Nanobody substitutions against glutaredoxin

The target is glutaredoxin from Enterobacteriaceae.

Target sequence: MKLYIYDHCPYCLKARMIFGLKNIPVELHVLLNDDAETPTRMVGQKQVPILQKDDSRYMPESMDIVHYVDKLDGKPLLTGKRSPCH

Starting nanobody: DVQLVESGGGLVQPGGSLRLSCAASGFTHGINSMGWFRQAPGKEREFIGAIMLNLGMIFYAVSEKGRFTISRDNSKNTLYLQMNSLRPEDTAVYYCAATSHYYSSGVSENWFKYWGQGTLVTVSS

Co-folded model of the target and the binder:
């Protein structure tokens, strides 16, 4: 799996944290901070983090990524928190 | 000089409550996130919960639903763990952990870079 981020992105840290907590490897792809074209092509808007799943489909939204990764091993670690700050 | 110092551990009876503290110092670039873990004898270290300081978001482990509360004192870089309705199974060494703002390594393991020495909590009659 690949995670597309900007270098100074607080929401991206959420997605990175769940990979670390579950010990699931992920390739980090750091986009230039002024690169609006790549995220827009992937998910239709300038927004990171973006997860590219093993089926090559893109998933935006940091909390959706957290919930997806948390369920991958069939052993969810986190309670579902549904308060995106956006 | 980075330090995390846990305090507040001790002996408590089943059904009791305990509040742990973690004082953070020496973080020149600030702290991004802090968390609580525990390790019982013969078991792997277990995640309890974490706070993302910039976002003010708190995450709890499913296993700790409703009994434990994480909070902080912004003025002192202090993290708290309020533990209620304690059971003998909660007996463990409790660790505070932290990640700084400028840690940009892409490695997924070891998200929390800094760890305290731990404080022992014993729940027993």
């Amino acid at each position: 799996m690949k995670l597309y981020i900007y270098d100074h992105c607080p929401y991206c840290l959420k997605a990175r944290m769940i990979f670390g907590l579950k010990n699931i490897p992920v390739e980090l792809h750091v986009l230039l901070n002024d690169d609006a074209e790549t995220p827009t092509r992937m998910v239709g808007q300038k927004q990171v983090p973006i997860l590219q799943k093993d089926d090559s489909r893109y998933m935006p939204e940091s909390m959706d990524i957290v919930h997806y990764v948390d369920k991958l091993d069939g052993k969810p670690l986190l309670t579902g928190k549904r308060s995106p700050c956006h | 000089d980075v330090q995390l110092v846990e305090s507040g551990g001790g002996l408590v009876q089943p059904g009791g409550s305990l509040r742990l503290s973690c004082a953070a110092s020496g973080f020149t670039h600030g702290i991004n996130s802090m968390g609580w873990f525990r390790q019982a004898p013969g078991k792997e270290r277990e995640f309890i919960g974490a706070i993302m300081l910039n976002l003010g978001m708190i995450f709890y482990a499913v296993s700790e639903k409703g009994r434990f509360t994480i909070s902080r004192d912004n003025s002192k870089n202090t993290l708290y763990l309020q533990m209620n309705s304690l059971r003998p199974e909660d007996t463990a060494v409790y660790y505070c952990a932290a990640t700084s703002h400028y840690y940009s390594s892409g490695v997924s393991e070891n998200w929390f870079k800094y760890w305290g020495q731990g404080t022992l909590v014993t729940v027993s009659s």

Nothing here is measured experimentally; structures and binding effects alike are computed predictions.

1. With L55G/I58K in the binder's CDR2, the modelled complex seems about as tightly bound as before. One substitution removes a hydrophobic side chain and the other adds a positive charge, but neither design has a reliable pose from which to read contacts. The starting nanobody remains the parent sequence.

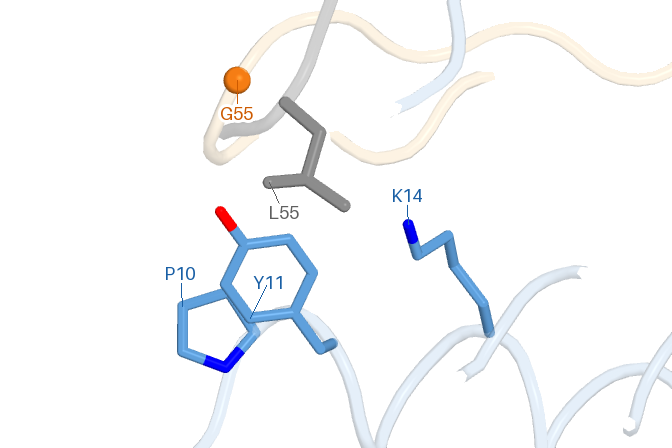
L55G near target P10, Y11 and K14, with the old side chain gray, the new one orange and target residues blue. Throughout, dashed lines are the polar contacts of just the one model drawn; some don't hold up in repeat predictions, and the text doesn't count them.

2. The I58K/S104D variant's predicted binding parallels that of the parent sequence. A positive charge in CDR2 and a negative one in CDR3 leave the binder's placement uncertain, and neither is kept.

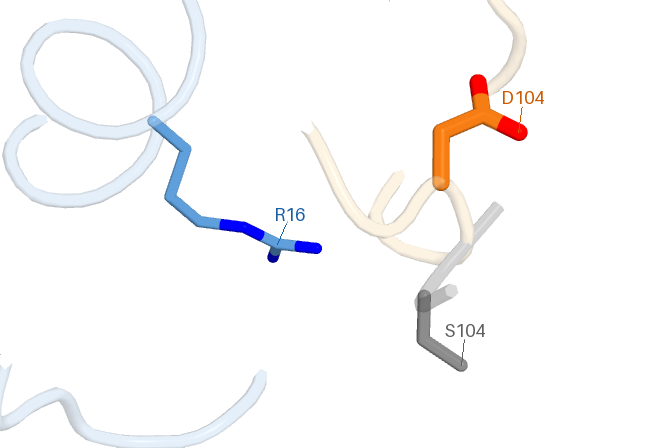
S104D near target R16, with the old binder laid onto the new pose.

3. G106S/W111M is predicted to weaken binding. CDR3 gives up a flexible glycine and a large aromatic ring, but without a dependable pose the loss cannot be traced to either.

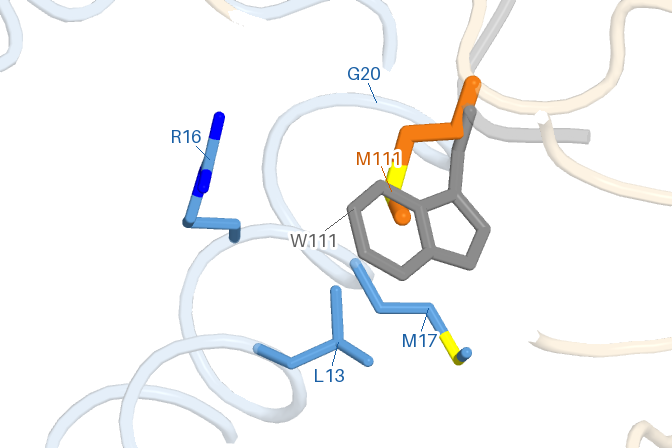
W111M with target L13, R16, M17 and G20.

4. Against the target, M52D/W111Y is predicted to perform worse than the parent sequence. Both positions become more polar, which could cost hydrophobic contact, though the structures are too uncertain to show it.

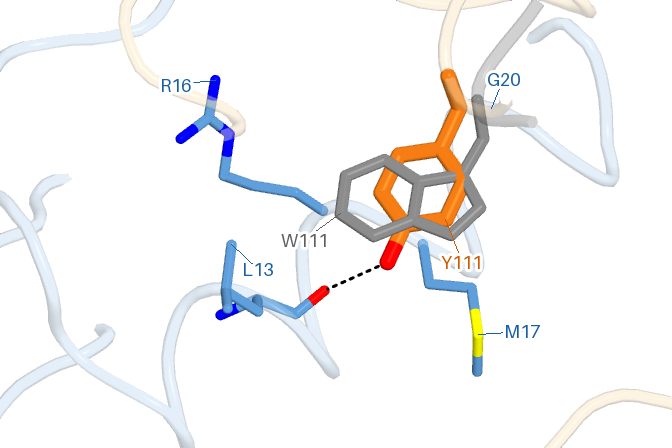
W111Y with target L13, R16, M17 and G20.

5. The computed interface for M52R is likely worse than that of the parent sequence. This lone substitution suggests that binder position 52 suits methionine better than a long, charged side chain. No trustworthy contacts are available to explain why.

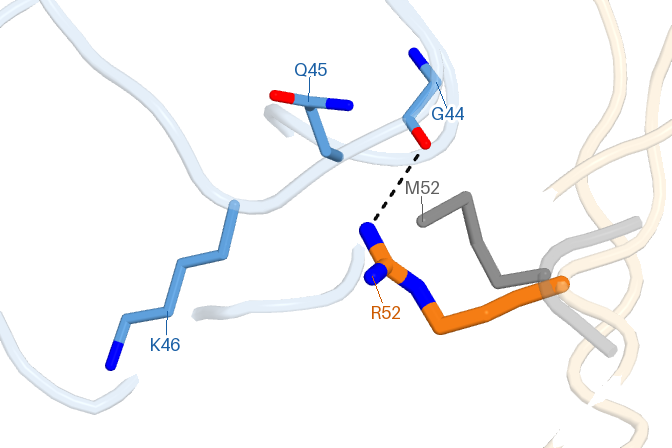
M52R near target G44, Q45 and K46, with the old binder superimposed on the new pose.

6. With N32Y/F59Q, the modelled complex seems more loosely bound. CDR1 gains an aromatic ring while CDR2 loses one. The pose is still unresolved, so the cause stays open and the parent sequence is unchanged.

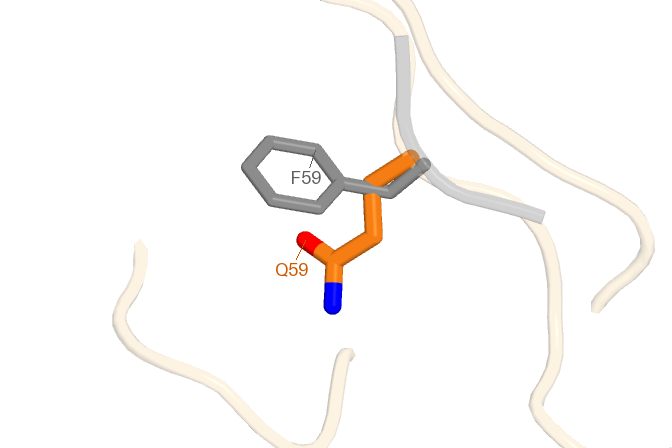
F59Q with the old binder laid onto the new pose and no target residue near enough to draw.

7. The Y103R/S108Q variant's predicted binding outperforms that of the parent sequence, and the binder now takes a well-defined pose. In CDR3, R103 rests against target D7. Binder Q108 lies against target R16 and L28, hydrogen bonds to both the side chain and backbone of R16, and pairs its own backbone with that of target V26. Glutamine's longer reach and its amide plausibly help anchor the loop, although the two substitutions are not tested apart. Both enter the parent sequence.

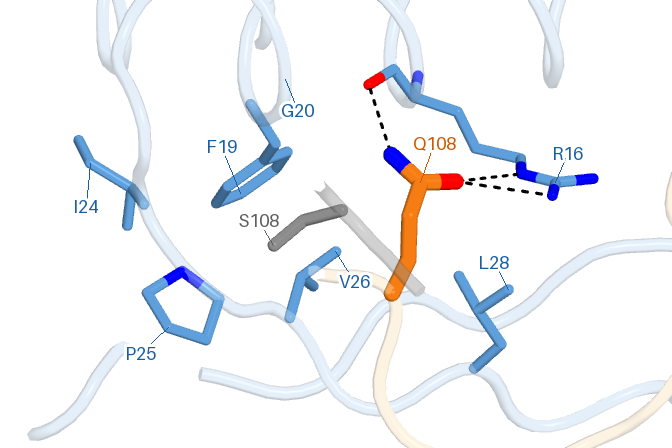
S108Q with target R16, F19, G20, I24, P25, V26 and L28.

8. N32D/M57E is predicted to strengthen binding. In CDR1, D32 touches target L13 as the asparagine does. In CDR2, E57 retains methionine's contact with target K14 and adds a salt bridge to it. Glutamate can lie along this helical lysine while also pairing with its charge, a plausible source of the gain, though D32 may contribute. Both substitutions are carried forward.

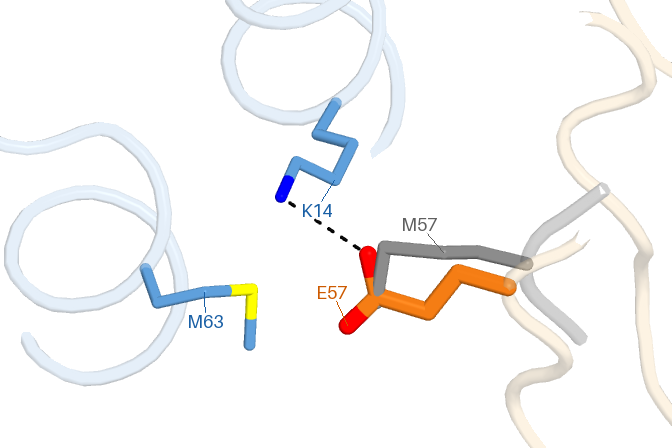
M57E with target K14 and M63.

9. Against the target, G106I/F112A is predicted to perform worse than the parent sequence. Binder I106 preserves the backbone hydrogen bond with target L28, but A112 loses the phenylalanine's contact with target L21. Elsewhere, binder R103 leaves target D7, binder Q108 loses its bond to the target R16 backbone, and binder W111 trades target L13 for G20. New contacts from binder F37 to target L21 and binder V62 to target L78 apparently do not compensate. The pair is dropped.

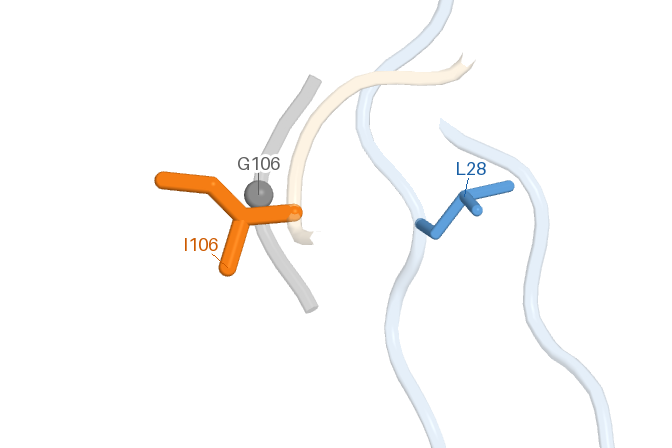
G106I beside target L28.

10. The computed interface for D32K/M52D is likely far worse than that of the parent sequence. Binder K32 still meets target L13, but where M52 lies against target L13, K14 and M17, D52 only grazes P10 and L13. Binder R103 also loses target D7. A short carboxylate is probably a poor match for this largely hydrophobic helix face, in line with steps 4 and 5, although the charge reversal at position 32 may add to the cost.

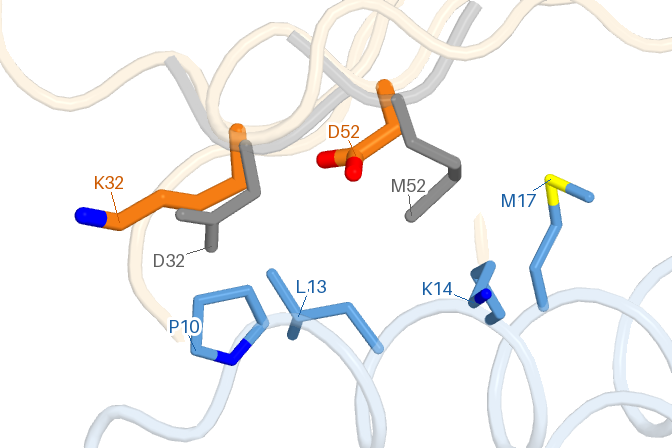
M52D and D32K with target P10, L13, K14 and M17.

11. With N54W/E109N, the modelled complex seems about as tightly bound as with the parent sequence. Binder position 54 contacts target P10 as either residue, so the larger ring finds no new partner. Binder position 109 goes from no stable contact to brushing target P25. Neither substitution is retained.

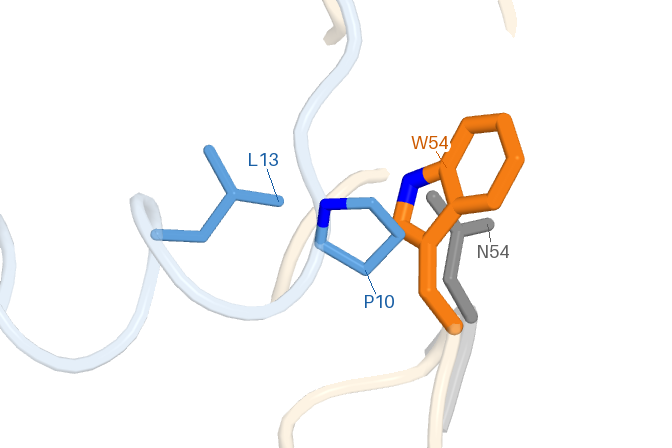
N54W with target P10 and L13.

12. The E57M/Q108Y variant's predicted binding underperforms that of the parent sequence. Binder M57 stays against target K14 without the salt bridge, and binder L55 now reaches that lysine too. Binder Y108 keeps the backbone bond with target V26 and contacts R16, G20 and L28, but lacks both of glutamine's hydrogen bonds to R16. The added packing seems a poor exchange for polar interactions at two sites, and the parent sequence stands.

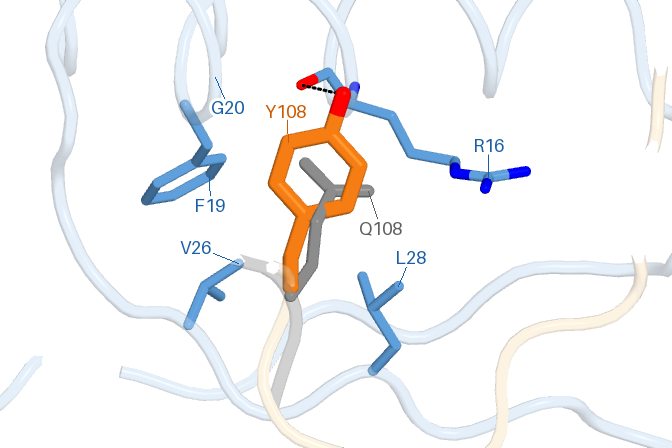
Q108Y with target R16, F19, G20, V26 and L28.

13. A50L is predicted to strengthen binding. Alanine at this CDR2 position scarcely reaches target M17, whereas leucine sits against both M17 and L21, one helical turn apart. The larger aliphatic side chain probably fills spare room over this hydrophobic patch. Binder W111 also gains packing and a backbone hydrogen bond with target G20, while binder Q108 gives up its bond to the target R16 backbone. L50 joins the parent sequence.

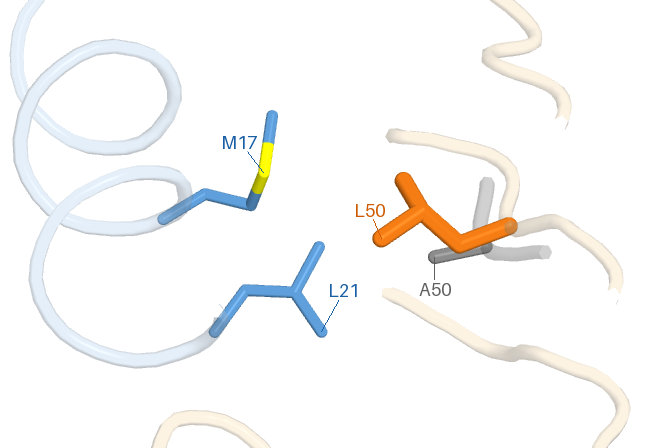
A50L with target M17 and L21.

14. Against the target, E57M/W111Y is predicted to perform far worse than the parent sequence. In that parent, E57 forms salt bridges with both target K14 and R82, and methionine keeps only the packing against K14. Binder W111 spans target L13, R16, M17 and G20, while tyrosine covers just R16 and M17 and loses the backbone bond with G20. Binder M52 also slips off target M17. Binder Q108 regains its bond to the target R16 backbone, apparently too little to offset these losses.

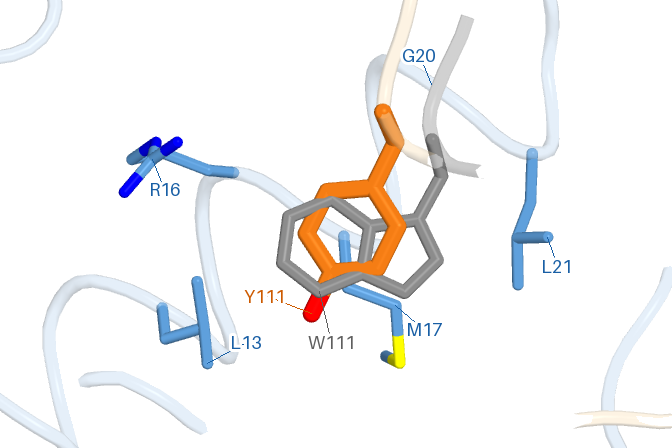
W111Y with target L13, R16, M17, G20 and L21.

15. The computed interface for M52D/E57M is likely far worse than that of the parent sequence. Binder M52 covers target L13 and M17, but D52 makes no lasting contact. Binder M57 touches target K14 and M63 with neither salt bridge, and the backbone bond from binder W111 to target G20 disappears. Binder L55 and V107 pick up target K14 and P25, respectively. Losing hydrophobic cover and charge pairing together may explain the size of the drop.

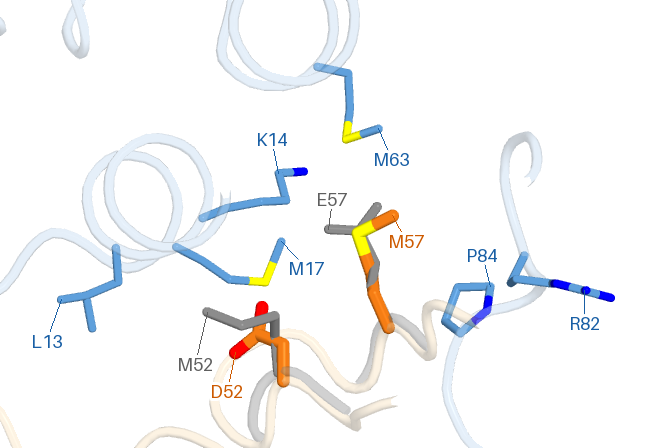
E57M and M52D with target L13, K14, M17, M63, R82 and P84.

16. With E57W/V107F, the modelled complex seems more loosely bound. Binder W57 spreads over target P10, Y11 and K14 but cannot form salt bridges. Binder F107 settles against target P25 and V26, where valine only skims V26 and L28. Binder Q108 recovers its bond to the target R16 backbone as binder W111 loses its bond with target G20. Extra aromatic surface does not appear to replace the charge, and the pair is set aside.

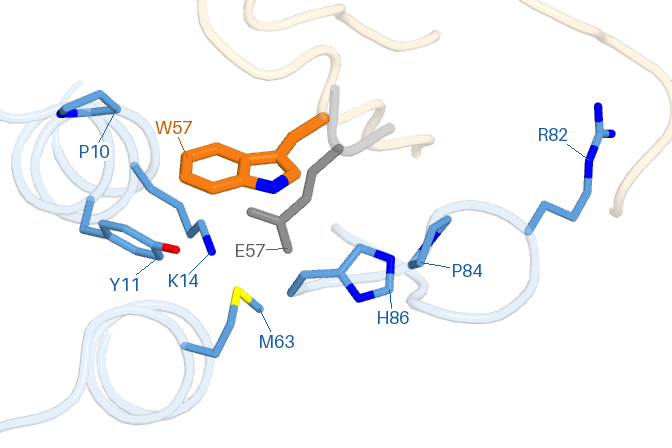
E57W with target P10, Y11, K14, M63, R82, P84 and H86.

17. The E57Y variant's predicted binding falls far below that of the parent sequence. Tyrosine still lies against target K14, but the salt bridges to K14 and R82 are gone, as is the backbone bond from binder W111 to target G20. Binder V107 gains target P25, and binder Q108 bonds to the target R16 backbone again. This step isolates position 57 and suggests that its negative charge matters more than contact alone.

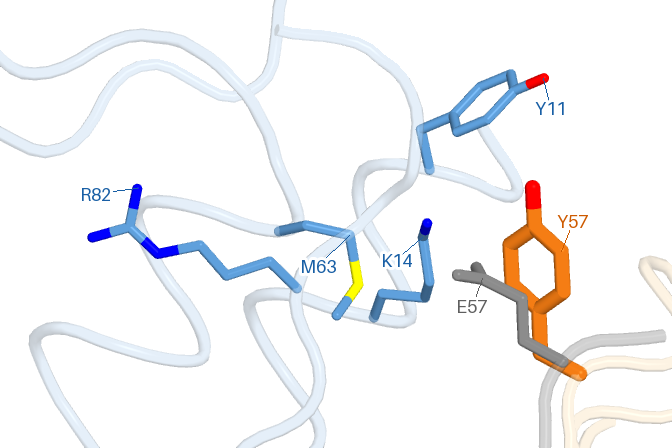
E57Y with target Y11, K14, M63 and R82.

18. W111Y alone is predicted to weaken binding. The smaller ring holds target R16 and M17 but loses L13, G20 and the backbone bond with G20, while binder Q108 regains its bond to the target R16 backbone. Tryptophan's broad indole probably fits better across the helix, where G20 has no side chain in the way. The drop is smaller than in step 14, suggesting that E57M adds its own cost there.

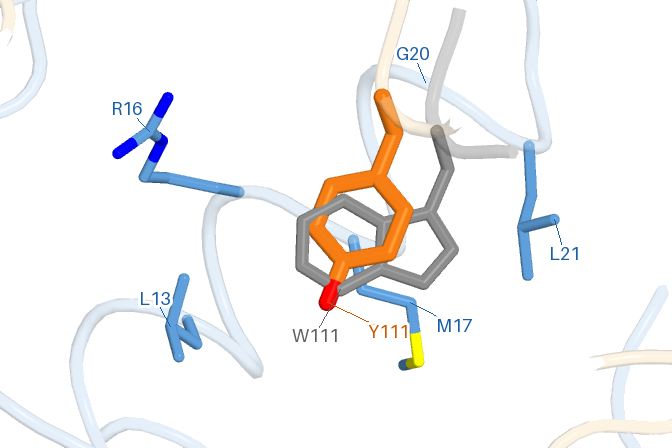
W111Y beside target L13, R16, M17, G20 and L21.

The best design overall is the parent sequence from step 13, carrying N32D/A50L/M57E/Y103R/S108Q. It is predicted to bind far better than the starting nanobody, with a confidently modelled interface.

Final sequence: DVQLVESGGGLVQPGGSLRLSCAASGFTHGIDSMGWFRQAPGKEREFIGLIMLNLGEIFYAVSEKGRFTISRDNSKNTLYLQMNSLRPEDTAVYYCAATSHYRSSGVQENWFKYWGQGTLVTVSS

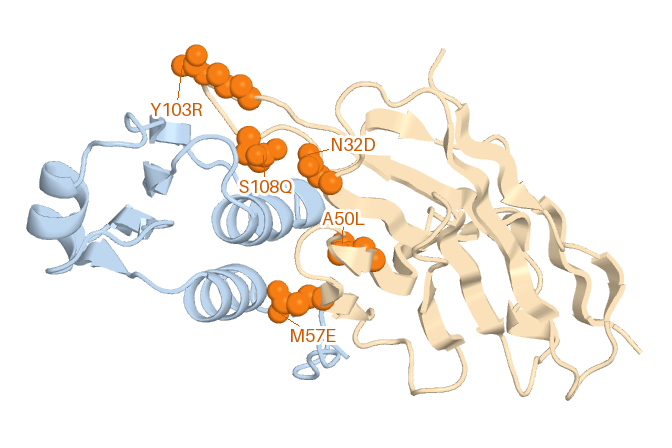
The whole final complex, with the target pale blue, the binder pale orange and side chains that differ from the start as orange spheres.

The predictions favor a binder that covers the target's helical L13, M17, G20 and L21 with hydrophobic side chains: leucine at 50, methionine at 52, tryptophan at 111 and probably phenylalanine at 112. Beside that patch, they favor glutamate at 57 to pair with target K14 and R82. Glutamine appears to suit 108, where it hydrogen bonds to target R16, although it is only changed alongside other positions.

In the model, binder F47 and F59 extend the cover to target L78 and nearby residues. Backbone hydrogen bonds join binder G106 and Q108 to target L28 and V26, and framework Y60 and V62 to target T79 and L77.

The predictions disfavor charge at binder position 52, a neutral residue at 57 and smaller side chains at 111. Variants that add aromatic bulk at 54, 57, 107 or 108 show no predicted gain, and those that give up a salt bridge or hydrogen bond in doing so fare worse.